User: The target is a DNA-binding protein from Thermoprotei, possibly a single domain of it.

Target sequence: MIPVGAVVLSELARSRGSLLDRELYENVRKVMEAFGVELSRSEFNKILMTLELRGYIRVEGVKRDARIVHLVRIPHHRPHTRQHG

Starting minibinder sequence: SIEEELERAILRAEYYIQAFGQVENMSEEERELTVKLIMAYLDAKDGEKSPKEGYEKLINAFEEIKRKADTKAFREAIREGDKEFEKKIKELQ

Here is the predicted structure of the unmutated complex.
Amino acid sequence: MIPVGAVVLSELARSRGSLLDRELYENVRKVMEAFGVELSRSEFNKILMTLELRGYIRVEGVKRDARIVHLVRIPHHRPHTRQHG
Amino acid sequence: SIEEELERAILRAEYYIQAFGQVENMSEEERELTVKLIMAYLDAKDGEKSPKEGYEKLINAFEEIKRKADTKAFREAIREGDKEFEKKIKELQ
Repeated sequence: MIPVGAVVLSELARSRGSLLDRELYENVRKVMEAFGVELSRSEFNKILMTLELRGYIRVEGVKRDARIVHLVRIPHHRPHTRQHG
Repeated sequence: SIEEELERAILRAEYYIQAFGQVENMSEEERELTVKLIMAYLDAKDGEKSPKEGYEKLINAFEEIKRKADTKAFREAIREGDKEFEKKIKELQ
């Protein structure tokens, strides 16, 4: 299976580090389909949870049904915090 | 031509990406290398950069991967990707 987490991080990095959840899912899904892999919303949500737990992304709720996914860092650098403290 | 070289580089990247997907416990450095390759691949495929820029970005990603690949599993994935790429190139001839 291709490395879906790395695809997610790549799409965020290409989009200046932030995308709406829905836009990110659509972009990642299209990449996966090009490799012959179907990506469900449920699997995508699990991948986001894993990436956030590992400190690669942060998910921010902006409205009841709208979330923004922020790239925190690509591996090998300390997480970039918004404010220290 | 640069367009032909770019097309071959894109194809090689696809095989690397597939092979890296079979590496179970990728280190943080290996994940970074994989992300950089995927970014270069997508930029090249989307056509938002000139063929020369797309090619150069891909070549730089390949060179960084080969220079920094450290674990046996990751190096084996690189070999598998190259093997599949060469096989495909022969089929197209």

Expert: All structures and binding outcomes here are predictions, with no experimental measurements behind them.

User: With the starting design as the reference, does mutating the binder's Glu14 to Asp and Gln22 to Leu hurt binding?

Expert: Yes, predicted binding falls sharply. In the reference's first helix, Glu14 rests against target Phe35 and Gln22 grazes target Met1. The shorter Asp may not reach the ring, but the variant has no reliable pose, and either mutation could be responsible.

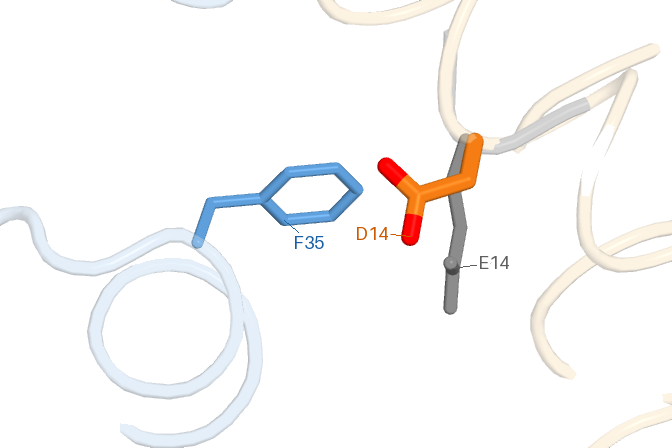
Glu14 to Asp near target Phe35, overlaid on the earlier pose, with the old side chain gray, the new one orange and target residues blue. These views use one predicted model apiece and draw its polar contacts as dashes; the description keeps to bonds found in a majority of the models.

User: If the reference acquires Gln18 to Leu and Asp43 to Ser, which way would binding move?

Expert: Far downward, the prediction says. Gln18 lies against target Phe35, while Asp43, in the second helix, forms a salt bridge with target Arg14. Ser cannot supply that charge, a plausible cost, though no dependable pose emerges to show it.

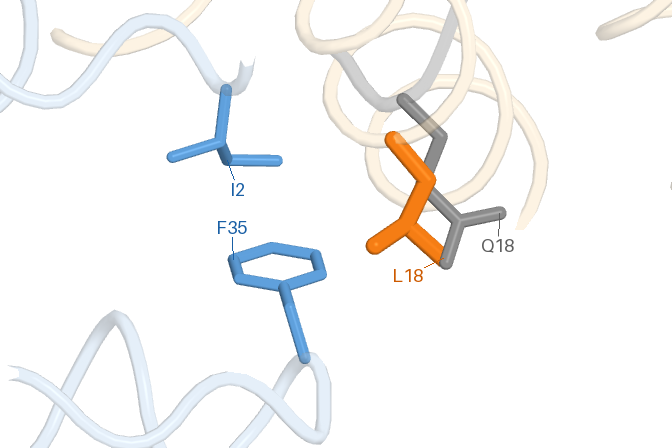
Gln18 to Leu, with target Ile2 and Phe35.

User: Is it true that Glu48 to Lys and Glu84 to Gln would leave binding unaffected?

Expert: No, predicted binding rises, and this becomes the reference. Neither position, in a loop and the fourth helix respectively, touches the target consistently before or after. Binder Leu42 gains a contact with target Glu11, but the contacts don't explain how these mutations help.

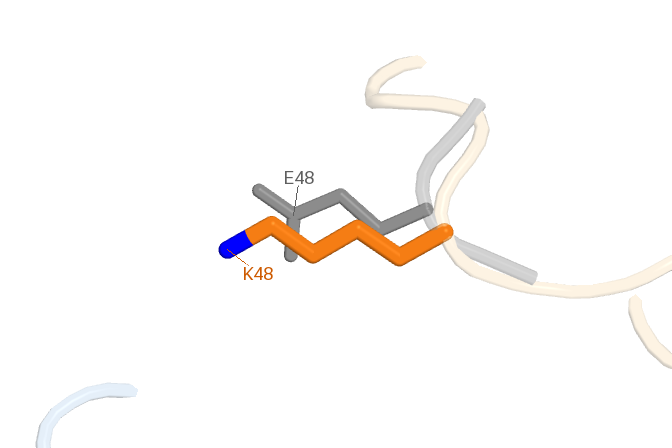
Glu48 to Lys, with no target residue near enough to draw.

User: Does Gln18 to Glu, with Gln84 back to Glu, hurt binding?

Expert: Yes, heavily in the prediction. Gln18 touches target Ile2 and Phe35, whereas Glu keeps only Ile2. The pose shifts, and binder Glu32 loses target His76. Position 84 still makes no lasting contact, so a charge beside the hydrophobic patch is the likelier culprit.

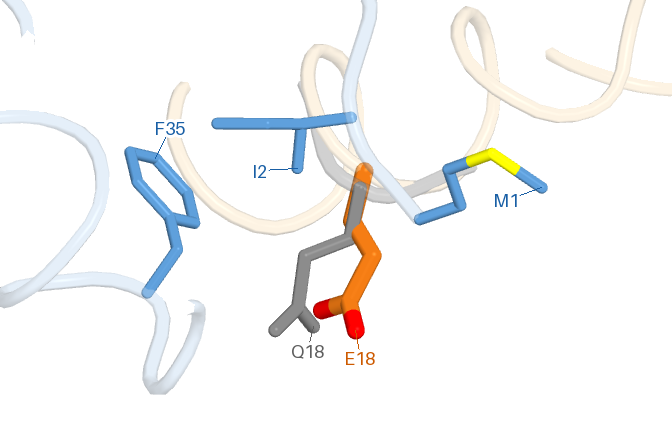
Gln18 to Glu, with target Met1, Ile2 and Phe35.

User: Where would Met39 to Ala and Ala40 to Val take binding?

Expert: Upward, most likely, and both carry forward into the reference. In the second helix, Met39 contacts target Ser10, Ala13 and Arg14; Ala keeps Ser10 and Arg14. Position 40 stays out of steady contact. Binder Arg31 and Glu32 also stop packing against target Tyr56 and His76, respectively. A smaller residue at 39 may let the helix settle better, but the lost contacts don't themselves explain a gain.

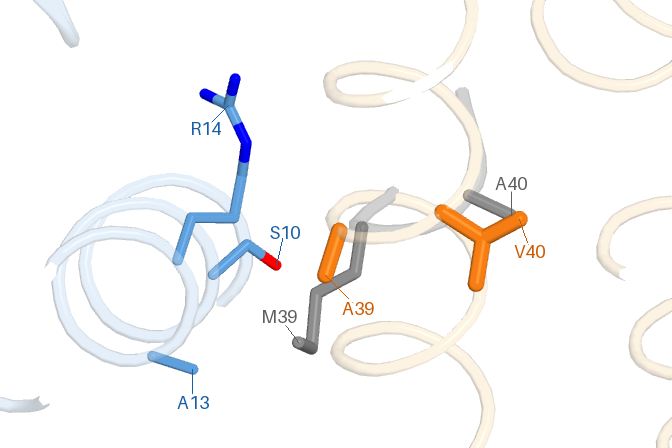
Met39 to Ala and Ala40 to Val, with target Ser10, Ala13 and Arg14.

User: Would Ile17 to Val and Thr34 to His leave binding as it is?

Expert: No, a large drop is predicted, with no convincing pose. Ile17 nestles against target Ile2, Pro3 and Phe35, and Thr34 only brushes target Pro3 and Ala6. Val may underfill that hydrophobic patch, or the bulkier His may crowd it.

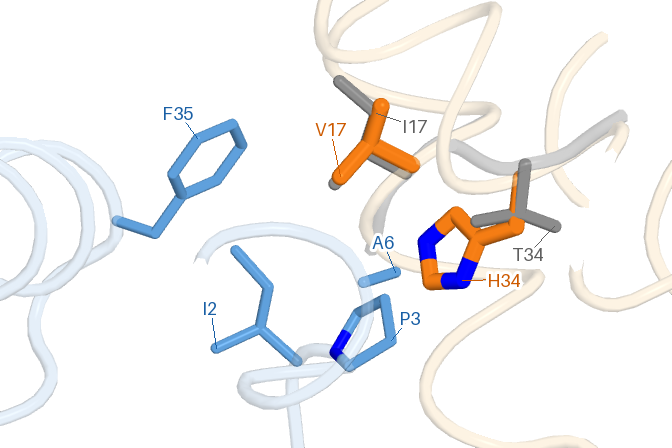
Ile17 to Val and Thr34 to His, overlaid on the earlier pose, with target Ile2, Pro3, Ala6 and Phe35.

User: Do Gln22 to Lys and Asp46 to Leu weaken binding?

Expert: Yes, greatly by this prediction. Gln22 hardly meets target Met1, but Asp46 makes another salt bridge to target Arg14. Losing that charge pair seems the likelier cause, although the variant's placement is too uncertain to tell.

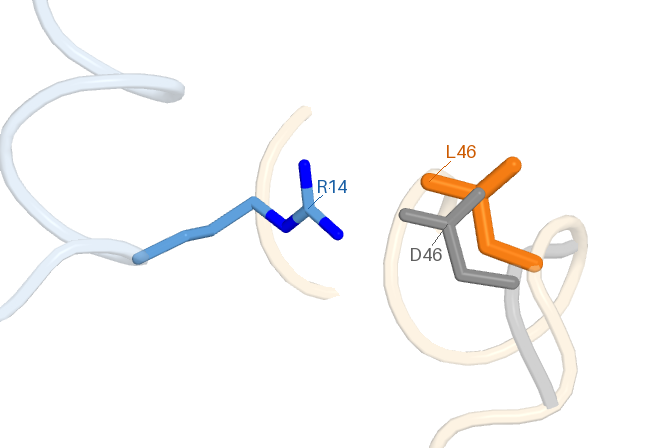
Asp46 to Leu, overlaid on the earlier pose, with target Arg14.

User: Suppose the reference takes Ile38 to Leu and Asp46 to Arg. Which way does binding go?

Expert: Steeply downward, as modelled. Ile38 fits against Ala6, Val7 and Ser10 on the target's helix, and the differently branched Leu loses Ser10. Arg46 finds a salt bridge with target Glu11, but puts positive charge against target Arg14, where Asp was attracted. Neither the new bridge nor binder Glu32 regaining target His76 appears to compensate.

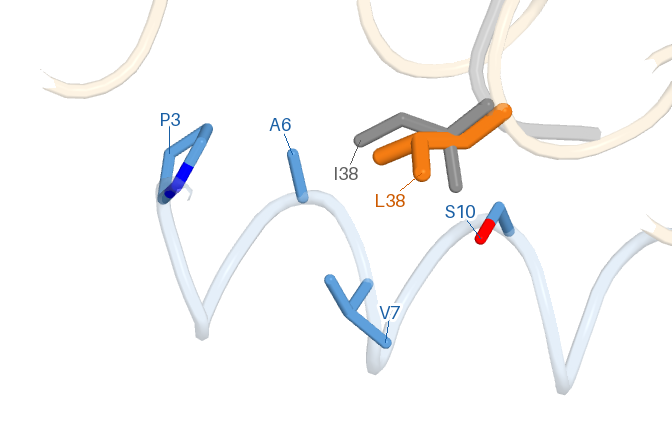
Ile38 to Leu, with target Pro3, Ala6, Val7 and Ser10.

User: Is binding indifferent to Ala39 to Val together with Asp43 to Ser?

Expert: No, computed binding is far weaker, and no pose is trustworthy. Val adds branched bulk where Ala39 meets target Ser10 and Arg14, and Ser removes the Asp43 charge that pairs with that arginine. Both trials containing Ser43 fall sharply, which casts suspicion on it without isolating it.

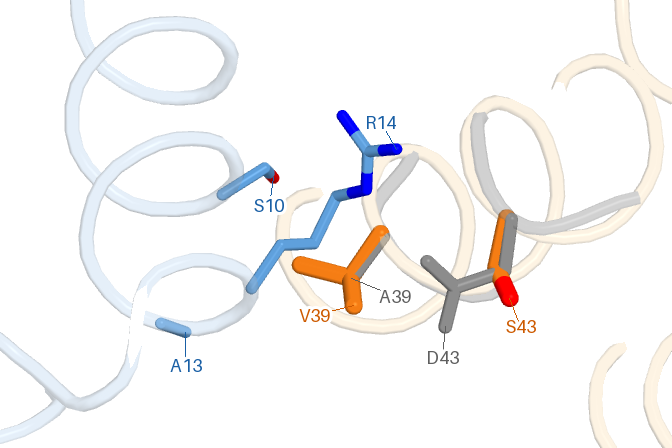
Ala39 to Val and Asp43 to Ser, overlaid on the earlier pose, with target Ser10, Ala13 and Arg14.

User: Does binding suffer with Glu32 to Ile and Asp46 to Lys?

Expert: Yes, it is expected to suffer badly. In the reference, Glu32 leans on target Ile74 and Asp46 pairs with target Arg14. Lys would plausibly repel that arginine, but without a settled pose the effect of Ile32 cannot be separated.

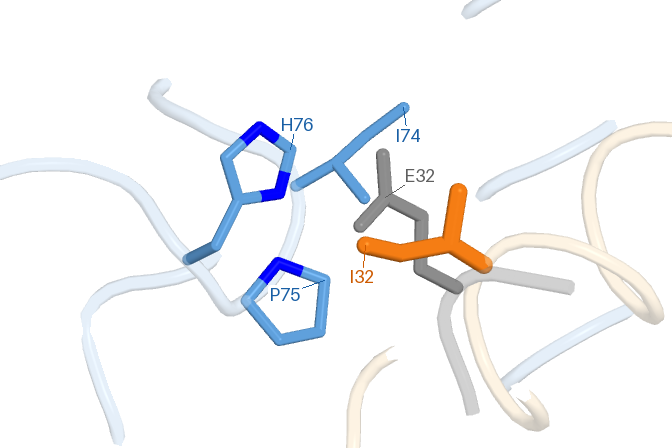
Glu32 to Ile, with target Ile74, Pro75 and His76.

User: In which direction would Glu28 to Ser and Ile38 to Leu move binding?

Expert: Downward in the prediction, though not drastically. Glu28 hydrogen-bonds to target Tyr56, while the shorter Ser holds no steady contact. Leu38 again keeps target Ala6 and Val7 but loses Ser10. The milder decline suggests that Arg46 added a penalty in the earlier Leu38 trial.

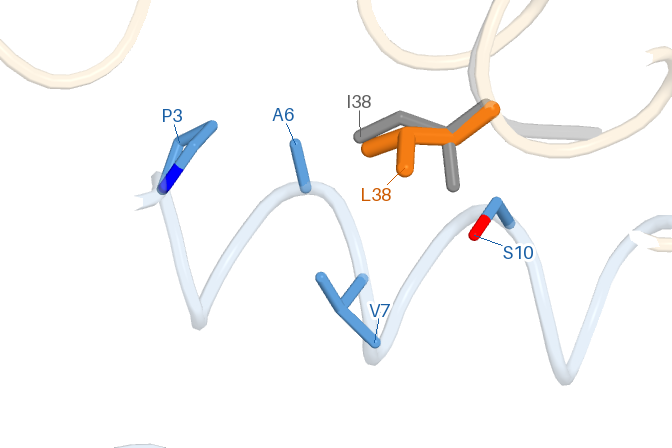
Ile38 to Leu, with target Pro3, Ala6, Val7 and Ser10.

User: Is it true that Asp43 to Asn and Asp46 to Leu would make no difference?

Expert: No, predicted binding plunges, leaving no credible pose. Both aspartates form salt bridges with target Arg14, and both replacements are neutral. Asn keeps roughly Asp's shape, yet the arginine probably needs negatively charged partners.

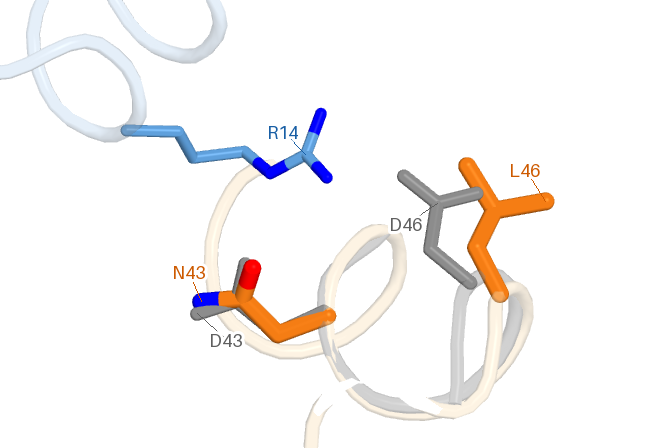
Asp43 to Asn and Asp46 to Leu, overlaid on the earlier pose, with target Arg14.

User: Do Ala39 to Asp and Asp46 to Glu hurt binding?

Expert: Yes, the modelled loss is large. Asp39 trades Ala's packing on target Ser10 and Arg14 for a salt bridge and a backbone hydrogen bond with Arg14, and Glu46 keeps its bridge. Binder Arg31 and Thr34 gain contacts with target Tyr56 and Ala6, respectively, but binder Val35 loses its backbone hydrogen bond to target Ser10. Three clustered acids may repel each other, or the helix may sit less well.

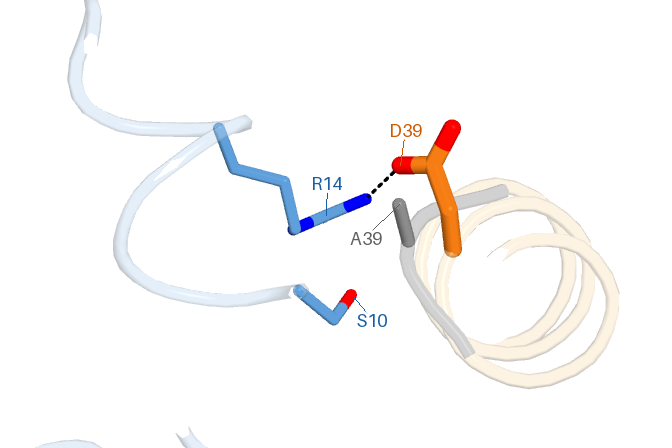
Ala39 to Asp, with target Ser10 and Arg14.

User: If the reference gains Glu32 to Lys and Ile38 to Pro, where does binding head?

Expert: Far lower, most likely, and the binder adopts a different pose. Lys32 loses Glu's contact with target Ile74. Pro38 keeps target Ala6 but gives up Val7 and Ser10. Proline lacks the backbone NH that a helix uses for hydrogen bonding, so it may distort the main binding helix.

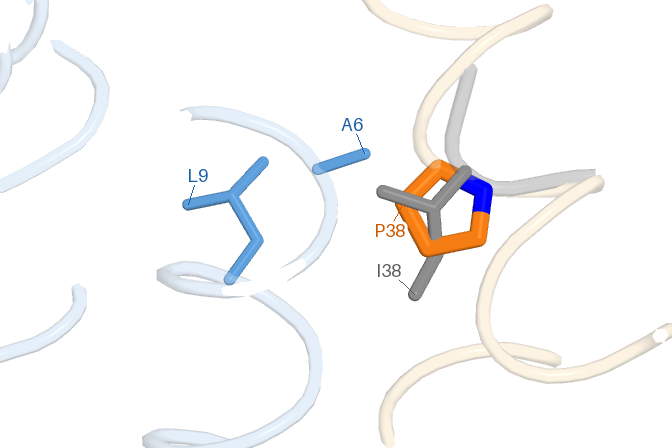
Ile38 to Pro, with the old binder overlaid on the new pose, beside target Ala6 and Leu9.

User: Would binding be unaffected by Glu28 to Leu and Leu42 to Phe?

Expert: No, it is predicted to drop steeply, with no well-defined pose. Leu cannot reproduce Glu28's hydrogen bond to target Tyr56. Leu42 sits against target Arg14 and Val31, where a rigid Phe ring may not fit. Either mutation could contribute.

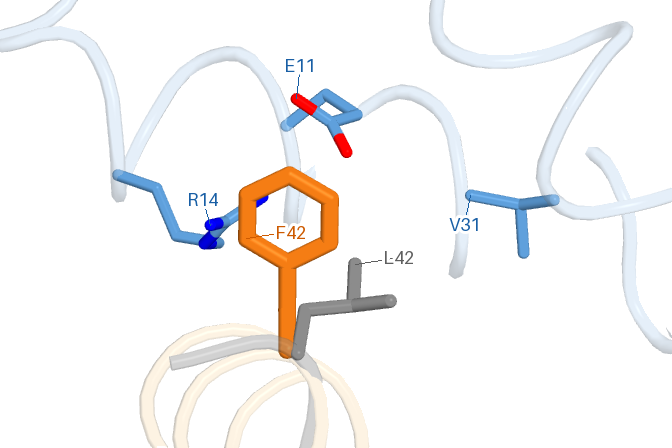
Leu42 to Phe, overlaid on the earlier pose, with target Glu11, Arg14 and Val31.

User: Do Tyr15 to Phe and Arg31 to Tyr hurt binding?

Expert: No, they are predicted to help, and both join the reference. Arg31 holds a positive charge near target Arg54. Tyr removes that, packs against target Ala6, Leu9 and Tyr56, and hydrogen-bonds to the Ala6 backbone. Binder Glu32 also regains target His76. Position 15 has no persistent contact either way, so Tyr31 is the likelier contributor, though it is not tested alone.

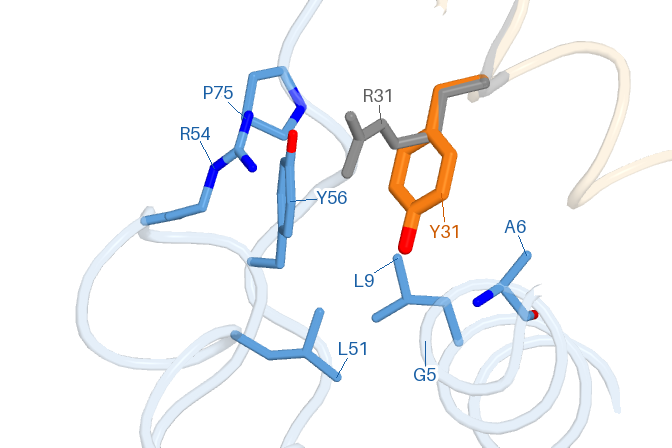
Arg31 to Tyr, with target residues including Ala6, Leu9, Arg54 and Tyr56.

User: Which way would Glu28 to Ala and Leu42 to Ala move binding?

Expert: Probably nowhere; the prediction stays about flat, and the reference is kept. Glu28 now rests on target Pro75, whereas Ala just skims Pro75 and His76. Leu42 contacts target Glu11, Arg14 and Val31, with a backbone hydrogen bond to Arg14; Ala retains only the Arg14 packing. These contacts seem dispensable here, unless the two mutations offset each other.

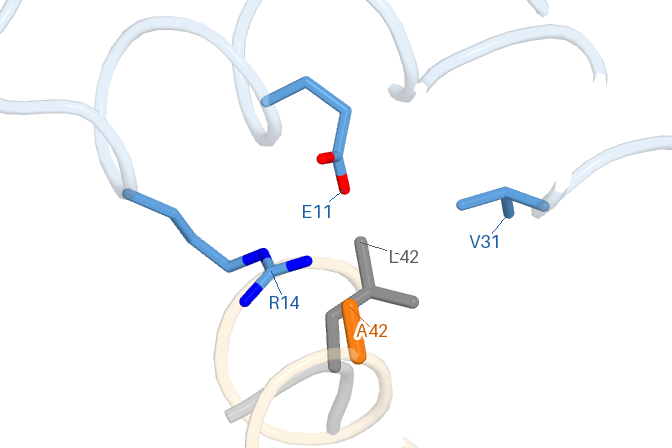
Leu42 to Ala, with target Glu11, Arg14 and Val31.

User: Is it true that Glu28 to Trp and Tyr41 to Leu would leave binding unchanged?

Expert: No, computed binding drops a long way. Trp28 contacts target Tyr56 instead of Pro75, and binder Glu32 loses target His76. Tyr41 packs against target Phe35, which Leu scarcely reaches. Losing that aromatic contact is a plausible cause, though the bulky Trp may also matter.

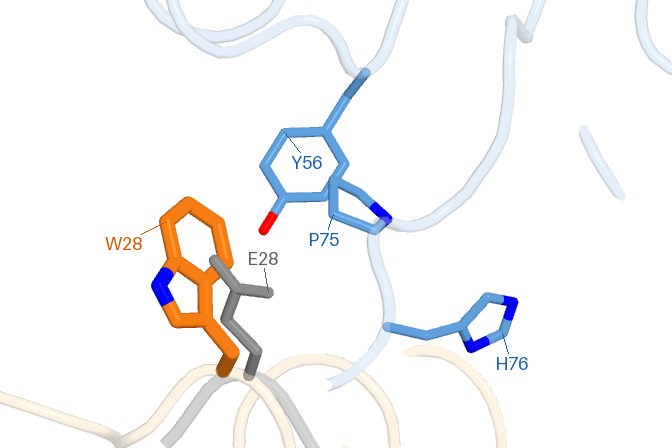
Glu28 to Trp, with target Tyr56, Pro75 and His76.

User: Which design comes out best, and what does this target want from a binder?

Expert: The best carries Tyr15 to Phe, Arg31 to Tyr, Met39 to Ala, Ala40 to Val, Glu48 to Lys and Glu84 to Gln. It is predicted to bind far better than the start, with a confidently modelled interface.

Final sequence: SIEEELERAILRAEFYIQAFGQVENMSEEEYELTVKLIAVYLDAKDGKKSPKEGYEKLINAFEEIKRKADTKAFREAIREGDKQFEKKIKELQ

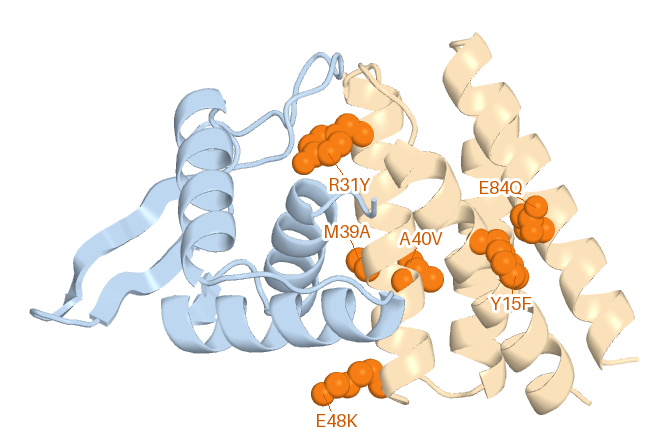
The final complex, with the target pale blue, the binder pale orange and side chains that differ from the start as orange spheres.

Since mutations come in pairs, individual preferences are inferences. The predictions favor a binder helix lying along the target's Ala6 to Arg14 stretch, with an uncharged aromatic Tyr at 31, hydrophobic Val35 and Ile38, and a small Ala at 39. Binder Asp43 and Asp46 give target Arg14 two short acidic partners. Around target Phe35, the predictions favor keeping binder Glu14, hydrophobic Ile17, neutral Gln18 and aromatic Tyr41. Binder positions 28 and 42 tolerate Ala together.

They disfavor neutral or positive replacements for the two aspartates, a third acid at 39, a negative charge at 18, Leu or Pro at 38, and added bulk at 28 or 42.